# Reading an antibody interface on a cystatin domain

The target is a cystatin domain-containing protein, possibly one domain of a longer chain, and the binder is an antibody Fv.

Target sequence: MSNQTAESPVATSLGGWSPYHSLTPNDKKVFEEALKGHLGVKYTPQSVSTQVVAGKNYRFKCTASIPPADVIWEAIVEIYAPLQGLPYITGIIRI

Starting design: VH: EVQLVQSGAEVKKPGESLRISCKGSGYDFTRFYITWVRQMPGKGLEWMGRILPGHSVTNYSPSFQGHVTISADKSISTAYLQWSSLKASDTAMYYCARLDLVMPSSFDYWGQGTLVTVSS VL: DIQMTQSPSSLSASVGDRVTITCRASQSIYIDLNWYQQKPGKAPKLLIYAASVLQSGVPSRFSGSGSGTDFTLTISSLQPEDFATYYCQQGYDFNIATFGQGTKVEIK

This is the structural model for those sequences.
């Protein structure tokens, strides 16, 4: 009865984007890795949509800020996680 | 400390090939775009294109598409700008710069420049 | 492409003057505007990012303002080391950077 693969939600279909959902631990790792070493604007992911390709595409809805300043806005941070190699930012879109 | 060190000045004739280099240190070279910027004598800054060395992803300005090739060797933390056939109008200072996508898309560190002189 | 237009193209000023340089984008770039200083024979240096945030080590006499299409760099009291050419650059378009044509600040 407890079958973690059979009862797991399907978050992504091949070629389609998932609905936006809360970040899994793996989603958090992908985000952190893609932003690693970048300074300046702080992006705090609120939700994510994913698309399975040869690898995985991510669209993170983020709040954005420039510490210590009070500037706050929203953006979508787009990240590609290839089958081999580290995830990297492919776009940042203001919303 | 982040540093970008460029190859030395070049004096060339029209029609010759050339490759200049930009070596990054003090950061993970594969995670940041390296951008090439041309400055013709007495003129402003012109964005030529960029490369993400970890994945060899390139973007070119339409003005430079097909005229130059941007490449990188991540094993030695080096980006390259290359011409197959130089023109006299390629005489300029060439800078490499590190792009930080999250500041939003700013060039936070620059190489010292490589002067390229193309004359007969 | 997003066109960036600076004004003026050059100006003459004295030490102690307040200097204002403007930059206009051909479309809204929100606050995604950066300013650079270039002294003769030297590489450009980032002064301000995100329209108004001073880069580390930049003196407080420099300030930036604006959003959307119209941006301003201000030097509140010009110093001898501030005679240089200043460039704006849009950071909004992920794939292509565009610089303004530059503003040369000269000794009066």
């Amino acid at each position: 009865m407890s079958n973690q693969t059979a009862e797991s939600p399907v978050a992504t279909s091949l070629g389609g984007w998932s609905p936006y959902h809360s970040l899994t631990p793996n989603d958090k790792k992908v985000f952190e890795e893609a932003l690693k070493g970048h300074l300046g604007v702080k992006y705090t992911p609120q939700s994510v949509s994913t698309q399975v390709v040869a690898g995985k595409n991510y669209r993170f809805k983020c709040t954005a800020s420039i510490p210590p300043a009070d500037v706050i806005w929203e953006a979508i941070v787009e990240i590609y996680a290839p089958l081999q190699g580290l995830p990297y930012i492919t776009g940042i879109i203001r919303i | 400390e982040v540093q970008l060190v460029q190859s030395g000045a070049e004096v060339k004739k029209p029609g010759e090939s050339l490759r200049i280099s930009c070596k990054g240190s003090g950061y993970d070279f594969t995670r940041f775009y390296i951008t090439w910027v041309r400055q013709m004598p007495g003129k402003g800054l012109e964005w030529m294109g960029r490369i993400l060395p970890g994945h060899s992803v390139t973007n070119y300005s339409p003005s430079f598409q097909g005229h130059v090739t941007i490449s990188a060797d991540k094993s030695i933390s080096t980006a390259y700008l290359q011409w197959s056939s130089l023109k006299a109008s390629d005489t300029a200072m060439y800078y490499c710069a590190r792009l930080d996508l999250v500041m939003p898309s700013s060039f936070d560190y620059w190489g010292q420049g490589t002067l390229v002189t193309v004359s007969s | 492409d997003i066109q960036m237009t600076q004004s003026p193209s050059s100006l003459s000023a004295s030490v102690g003057d307040r200097v204002t340089i403007t930059c206009r984008a051909s479309q809204s770039i929100y606050i995604d505007l950066n300013w650079y200083q270039q002294k003769p024979g030297k590489a450009p240096k980032l002064l301000i990012y995100a329209a108004s945030v001073l880069q580390s080590g930049v003196p407080s006499r420099f300030s930036g303002s604006g959003s959307g299409t119209d941006f301003t760099l201000t030097i509140s009291s010009l110093q001898p080391e501030d005679f240089a050419t200043y460039y704006c650059q849009q950071g909004y378009d992920f794939n292509i950077a565009t610089f303004g044509q530059g503003t040369k600040v000269e000794i009066k």

Numbering runs sequentially along each chain, not by an antibody scheme. The site on the target includes a loop from K36 to V41, a strand from Y88 to R94, and neighbours such as E33, Y43 and W73.

All structures and outcomes here come from computation rather than measurement, so real binding may differ. Each round mutates the baseline, the best design so far, and is compared with it.

## Along the target's strand and loop

True or false: with light-chain F94Y, the antibody no longer binds as well as the starting design. False; it is predicted to bind about as well. In CDR-L3, phenylalanine rests against target I89, T90 and G91, while tyrosine lies against G91 and I92. Either ring seems to suit this strand, and the baseline stays.

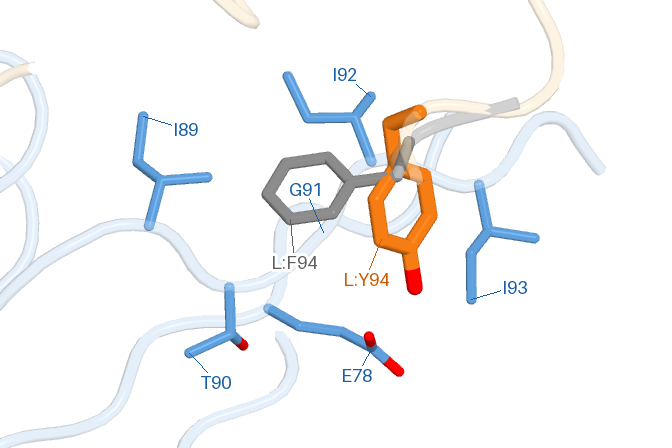
Light-chain F94Y beside target I89 to I92, with the old side chain gray, the new one orange and target residues blue. Throughout, dashed lines are the polar contacts of just the one model drawn; a bond that most other predictions lack is treated as absent in the text.

How does binding shift, if at all, with heavy-chain M103L? In the prediction, it hardly shifts. This CDR-H3 methionine leans on target L39, whereas leucine only grazes V41, Y43 and W73. The methionine's contact appears dispensable, but leucine offers no advantage and is not kept.

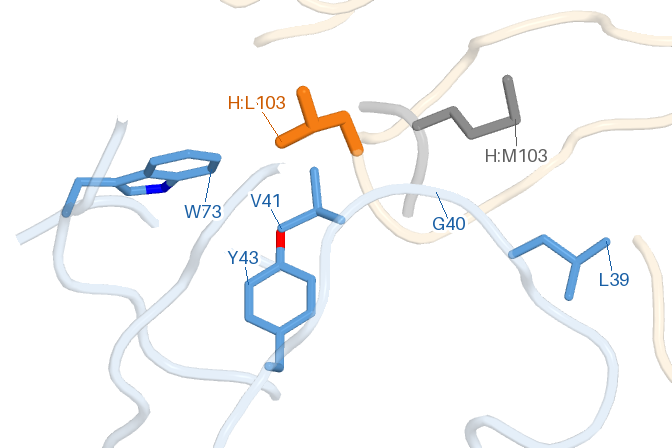
Heavy-chain M103L with target L39, V41, Y43 and W73.

Should the heavy-chain F32I variant bind worse than the baseline? No, we expect about the same binding, and the baseline stands. Isoleucine in CDR-H1 keeps the ring's contact with target H38 but gives up G37. Heavy-chain D100 and V102 lose hydrogen bonds to the target loop, while heavy-chain M103 gains contacts with target Y43, I92 and I93, which may compensate.

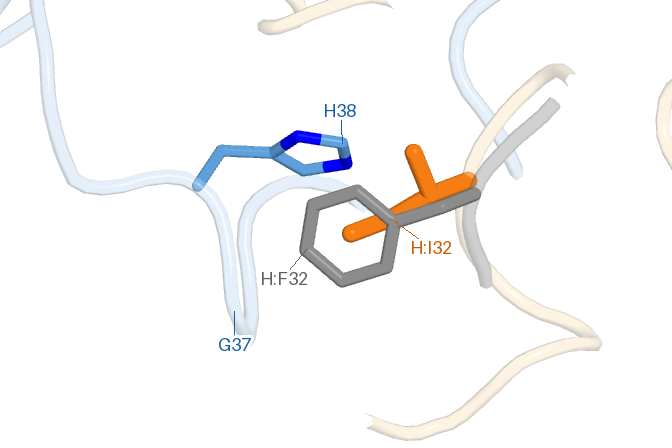
Heavy-chain F32I beside target G37 and H38.

After light-chain Y30R and F94P together, does binding go down? Yes, predicted binding falls, and both are dropped. In CDR-L1, a tyrosine resting on target R94 becomes an arginine, putting positive charges close together. In CDR-L3, proline gives up the ring's contacts with target I89 to G91 and only brushes I92. Repulsion, lost packing or a constrained backbone could each be responsible.

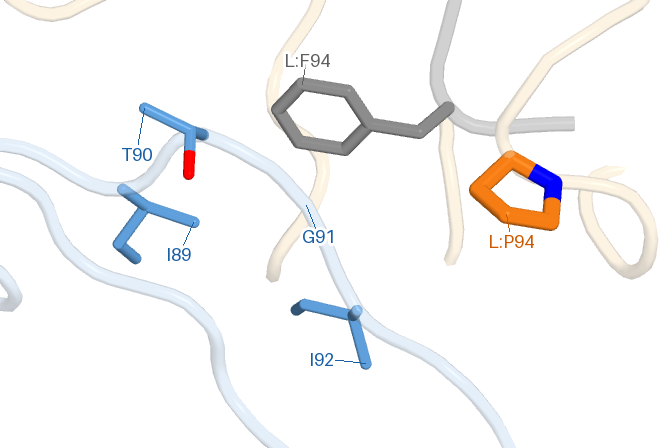
Light-chain F94P beside target I89, T90, G91 and I92.

Is light-chain F94S a gain-of-affinity mutation? No, computed affinity is essentially unchanged, so phenylalanine stays. Serine trades the ring's packing for a hydrogen bond to the backbone of target I92. This position apparently can do without a ring, so its removal alone is unlikely to explain the previous round.

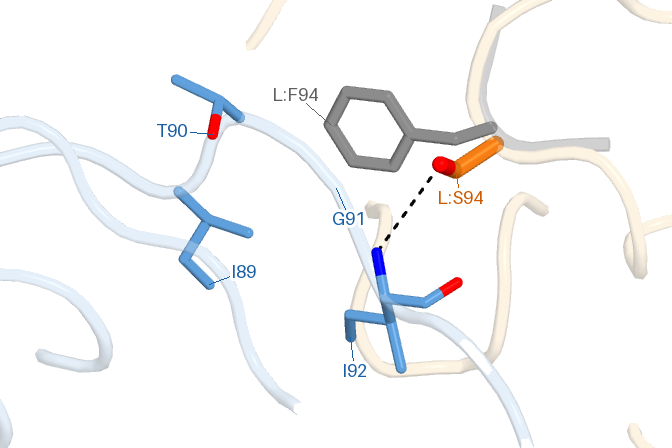
Light-chain F94S along target I89 to I92.

Does heavy-chain V102A make this a weaker binder? No, modelled binding holds, and the baseline is unchanged. The CDR-H3 valine touches target H38, L39 and Y43. Alanine keeps only H38 of these, along with the backbone hydrogen bond to V41. Heavy-chain L101 also picks up contacts with target H38, perhaps offsetting the smaller side chain.

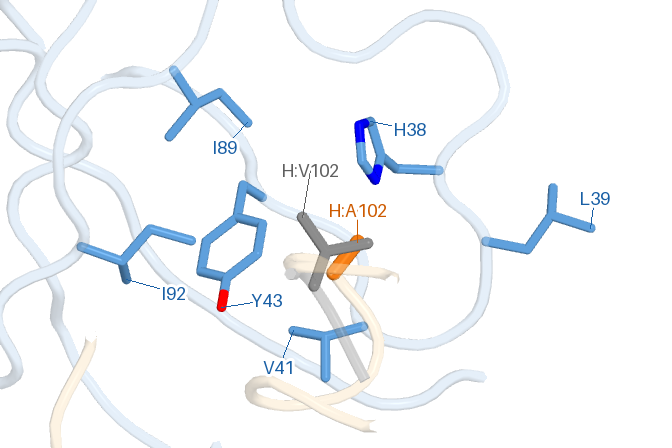
Heavy-chain V102A among target H38, L39, V41 and Y43.

## The framework and loops around CDR-H3

True or false: with light-chain Y49F, the antibody binds less well than the baseline. False; the prediction is about level, and tyrosine remains. Without its hydroxyl, this framework residue exchanges contact with target G40 for contact with I66, apparently an even trade.

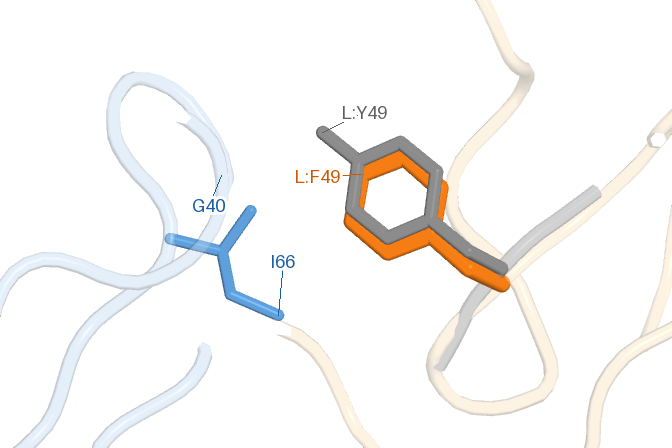
Light-chain Y49F with target G40 and I66.

Which way does binding move, if it moves, with heavy-chain Y33R? It is predicted to move upward, and this design becomes the baseline. The CDR-H1 tyrosine only skims target I89, but arginine donates a hydrogen bond to that residue's backbone. A long, flexible donor plausibly suits an available carbonyl on the strand. The gain comes even though heavy-chain M103 loses its contact with target L39.

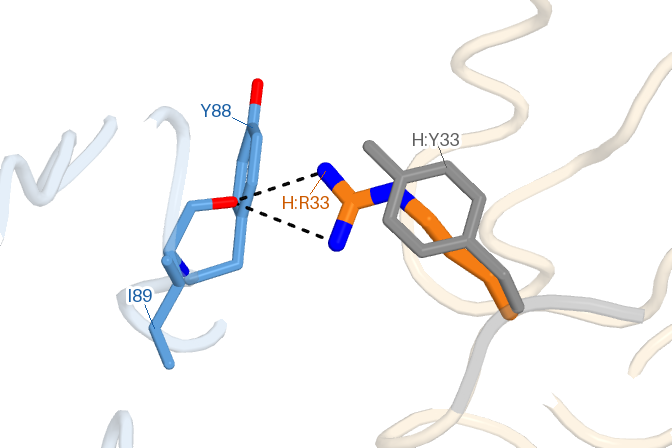
Heavy-chain Y33R beside target Y88 and I89.

Should we expect heavy-chain D100W to bind worse than this new baseline? No, it is computed to bind similarly, and aspartate stays. The CDR-H3 aspartate touches target H38 and hydrogen-bonds to the L39 backbone. Tryptophan bonds to target H38 through its own backbone and covers G40. Meanwhile, heavy-chain V102 loses its hold on target L39, V41 and Y43, so gains and losses may cancel.

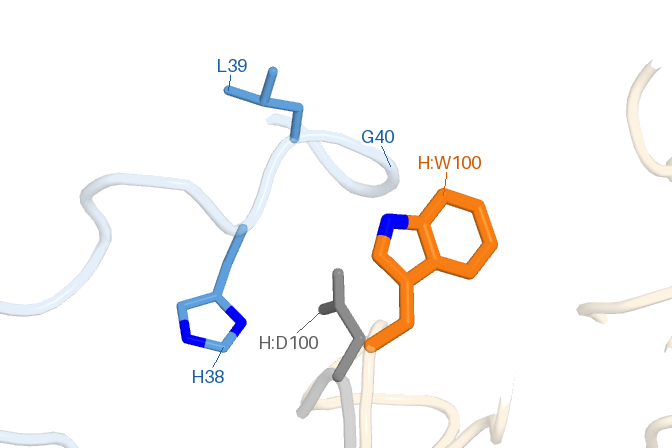
Heavy-chain D100W with target H38, L39 and G40.

Does binding fall after light-chain Y30F? No, it stays level in the model. Phenylalanine still lies against target R94 and also reaches W73. The hydroxyl seems unnecessary, but the added contact brings no clear benefit, and the mutation is not carried forward.

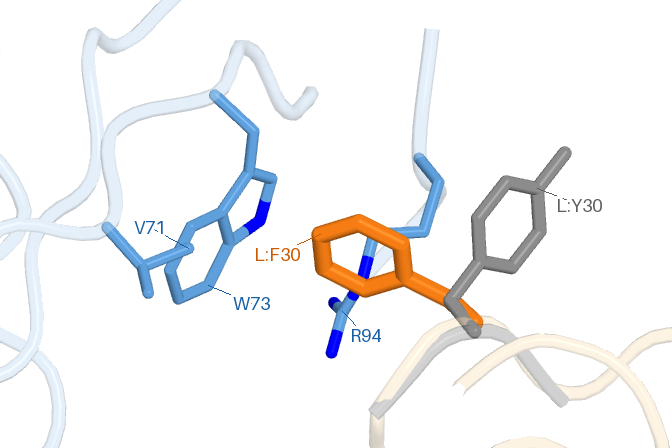
Light-chain Y30F near target V71, W73 and R94.

Does light-chain Y49W raise affinity? Yes, predicted affinity improves, and the mutation joins the baseline. Tyrosine reaches target G40 and phenylalanine reaches I66, but tryptophan touches both, suggesting that its larger ring system bridges the two. Nearby, light-chain V53 now meets target I66, and heavy-chain V102 meets target G40.

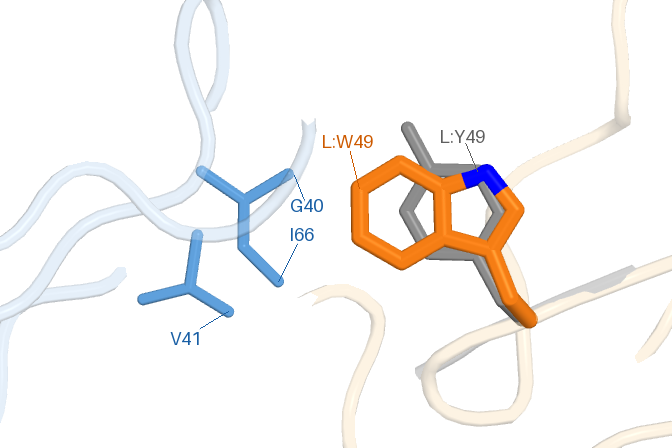
Light-chain Y49W with target G40, V41 and I66.

## CDR-H3 and the target loop

Does heavy-chain V102D make the antibody a weaker binder? Yes, it is predicted to be weaker, so valine stays. Aspartate touches target H38, G40 and V41 and hydrogen-bonds to the G40 backbone, but loses L39, Y43 and the backbone bond to V41. Earlier rounds tolerate similar losses, so the likelier cost is partly burying a charge among nonpolar neighbours.

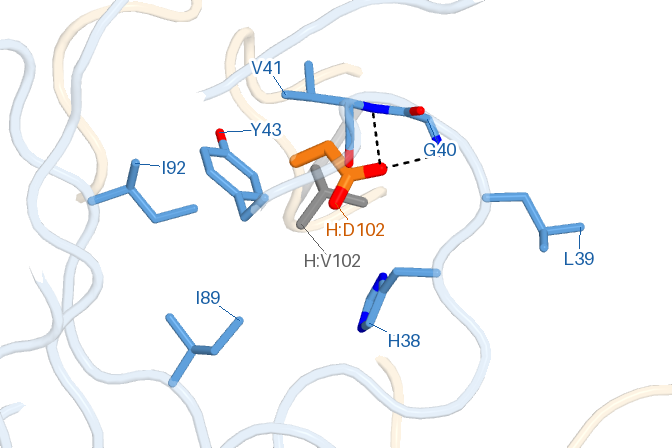
Heavy-chain V102D among target H38 to V41 and Y43.

True or false: with heavy-chain F32Q and V102Q, binding falls short of the baseline. True, according to the prediction, and neither is kept. Heavy-chain Q32 scarcely reaches target G37, where the ring covers G37 and H38. Heavy-chain Q102 retains target H38 and L39 but loses G40, Y43 and the backbone bond to V41. Polar amides may be poor substitutes for nonpolar packing here, though we cannot divide the blame.

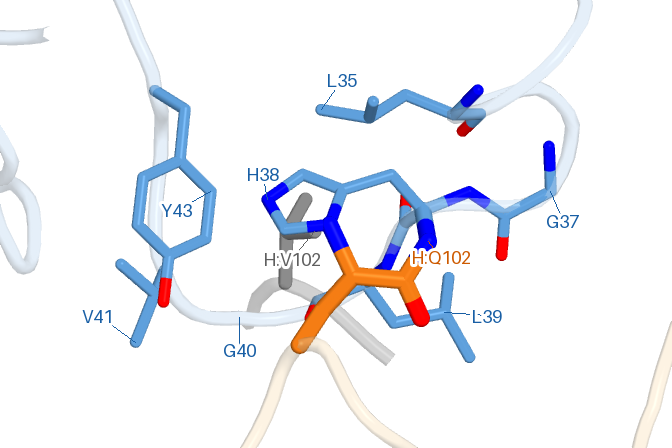
Heavy-chain V102Q with target G37 to V41 and Y43.

What shift, if any, comes with heavy-chain S105N? None of note is predicted, and serine remains. Neither side chain at this CDR-H3 position makes lasting contact with the target, which fits the result.

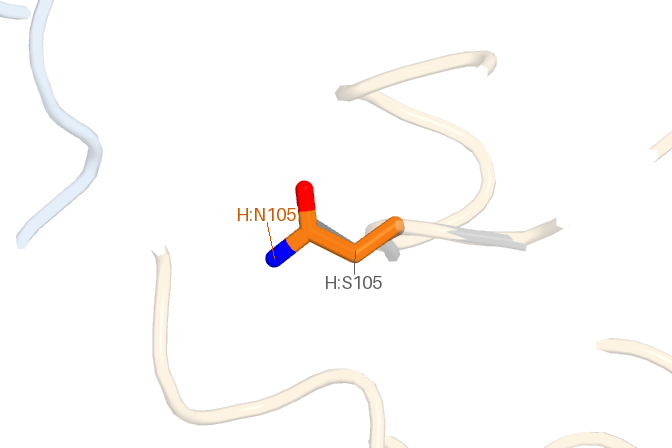
Heavy-chain S105N, with no target residue near enough to be drawn.

## The light-chain loops and neighbouring CDR-H3

Should light-chain D32Q bind worse than the baseline? No, its expected binding is about the same, and aspartate is retained. This CDR-L1 aspartate forms a salt bridge with target R94, which glutamine hardly touches. The contacts do not explain why that loss costs so little, although in general a salt bridge's attraction can be offset by stripping water from its charges.

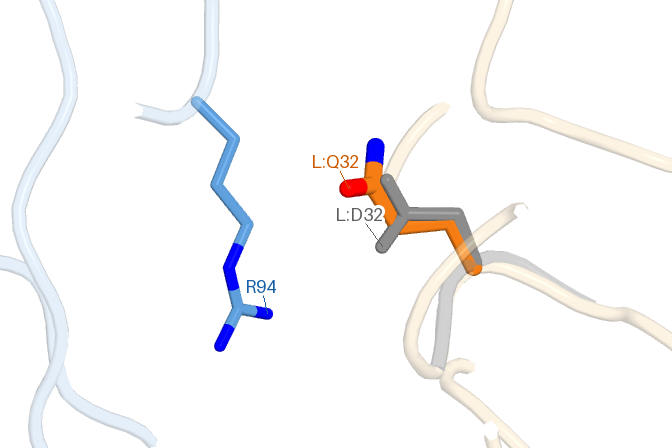
Light-chain D32Q near target R94, with the old binder laid onto the new pose.

With heavy-chain P104I and light-chain Y92L, does binding go down? No, predicted binding goes up instead, and both enter the baseline. Isoleucine in CDR-H3 keeps proline's contact with target V41, while leucine in CDR-L3 settles against target R94, which tyrosine only grazes. Heavy-chain R31 and D100 gain hydrogen bonds to target H38, and light-chain F94 leaves target I89. A freer loop backbone or better packing on the arginine could help, but neither mutation is tested alone.

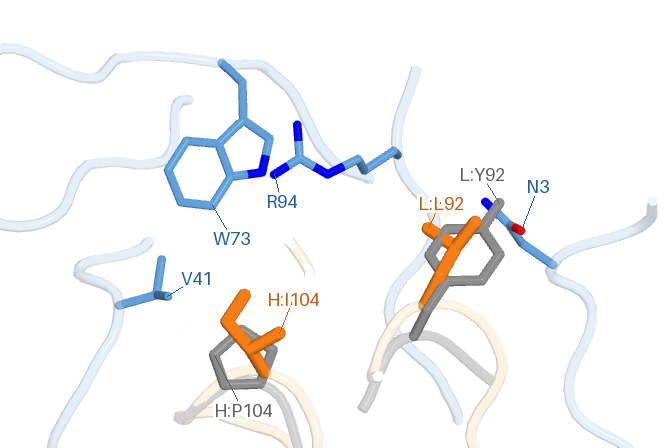
Heavy-chain P104I and light-chain Y92L with target V41, W73 and R94.

Do heavy-chain V102R and light-chain F94G bring a gain in affinity? No, computed affinity drops sharply, and the pair is discarded. Arginine keeps target H38 and the backbone bond to V41, adds hydrogen bonds to H38 and the L35 backbone, and touches I89, but loses G40 and Y43. Glycine gives up the ring's contacts with target E7 and G91. The whole antibody shifts, perhaps to accommodate a bulky charge, though a loosened CDR-L3 may contribute.

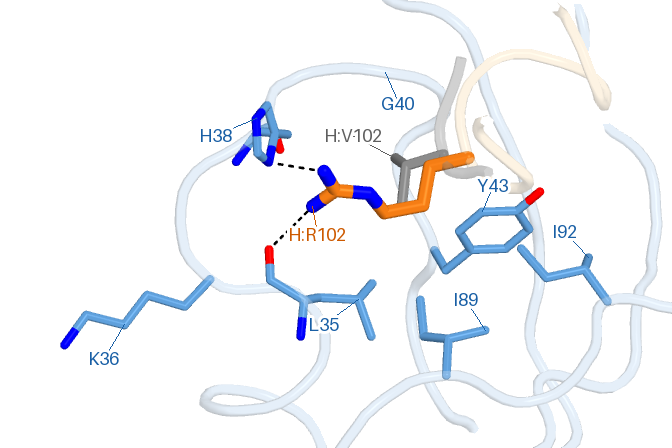
Heavy-chain V102R among target L35, H38, G40, Y43 and I89.

Does light-chain F94W weaken the binder? No, modelled binding is much the same, and phenylalanine stays. Tryptophan keeps target E7 and swaps G91 for T90, while light-chain D93 gains a contact with target N3. The larger ring seems to rearrange the packing without improving it.

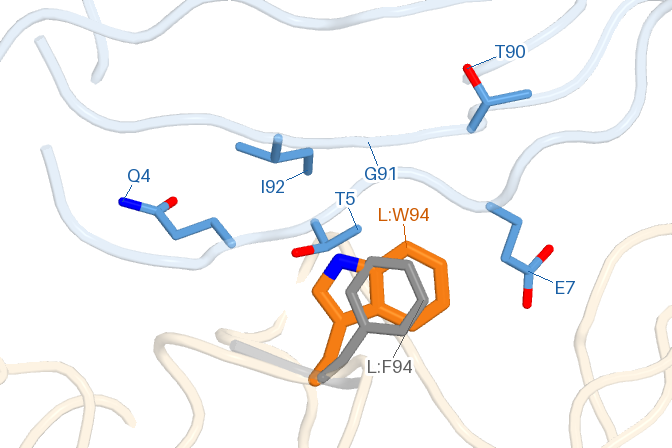
Light-chain F94W near target E7, T90 and G91.

## The whole interface

The best design overall carries heavy-chain Y33R and P104I with light-chain Y49W and Y92L. It is predicted to bind far better than the starting design, with a confidently modelled interface.

Final design: VH: EVQLVQSGAEVKKPGESLRISCKGSGYDFTRFRITWVRQMPGKGLEWMGRILPGHSVTNYSPSFQGHVTISADKSISTAYLQWSSLKASDTAMYYCARLDLVMISSFDYWGQGTLVTVSS VL: DIQMTQSPSSLSASVGDRVTITCRASQSIYIDLNWYQQKPGKAPKLLIWAASVLQSGVPSRFSGSGSGTDFTLTISSLQPEDFATYYCQQGLDFNIATFGQGTKVEIK

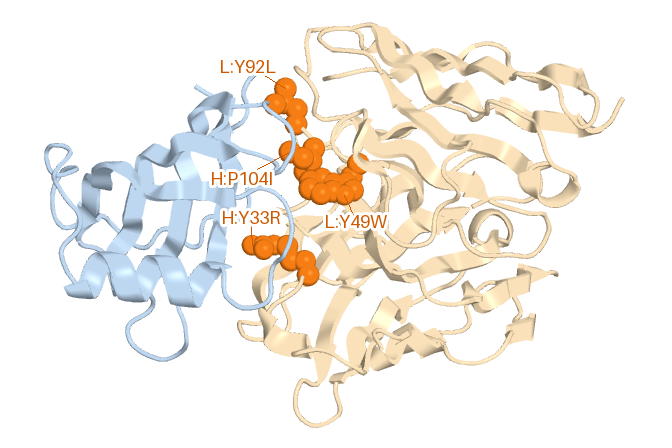
The final complex, with the target pale blue, the binder pale orange and side chains that differ from the start as orange spheres.

So what does this target want from a binder? Along its strand, the predictions favor arginine at heavy-chain position 33, donating a hydrogen bond to the target I89 backbone. In the final model, this arginine and heavy-chain R50 also form salt bridges with target E7, while heavy-chain L52 and H55 rest on target Y88.

Around the target loop, they favor tryptophan at light-chain position 49, spanning target G40 and I66, and a small nonpolar residue, valine or alanine, at heavy-chain position 102. Heavy-chain R31, F32 and D100 gather around target H38. Aliphatic side chains at heavy-chain 104 and light-chain 92 are favored as a pair, and either tyrosine or phenylalanine at light-chain 30 suits target R94. Light-chain 94 accepts serine or any of the aromatic residues tried.

The clearest thing to avoid, by these predictions, is aspartate at heavy-chain 102. Glutamine or arginine there, glutamine at heavy-chain 32, a positive charge facing target R94, and proline or glycine at light-chain 94 are also suspect, though each appears only alongside another mutation.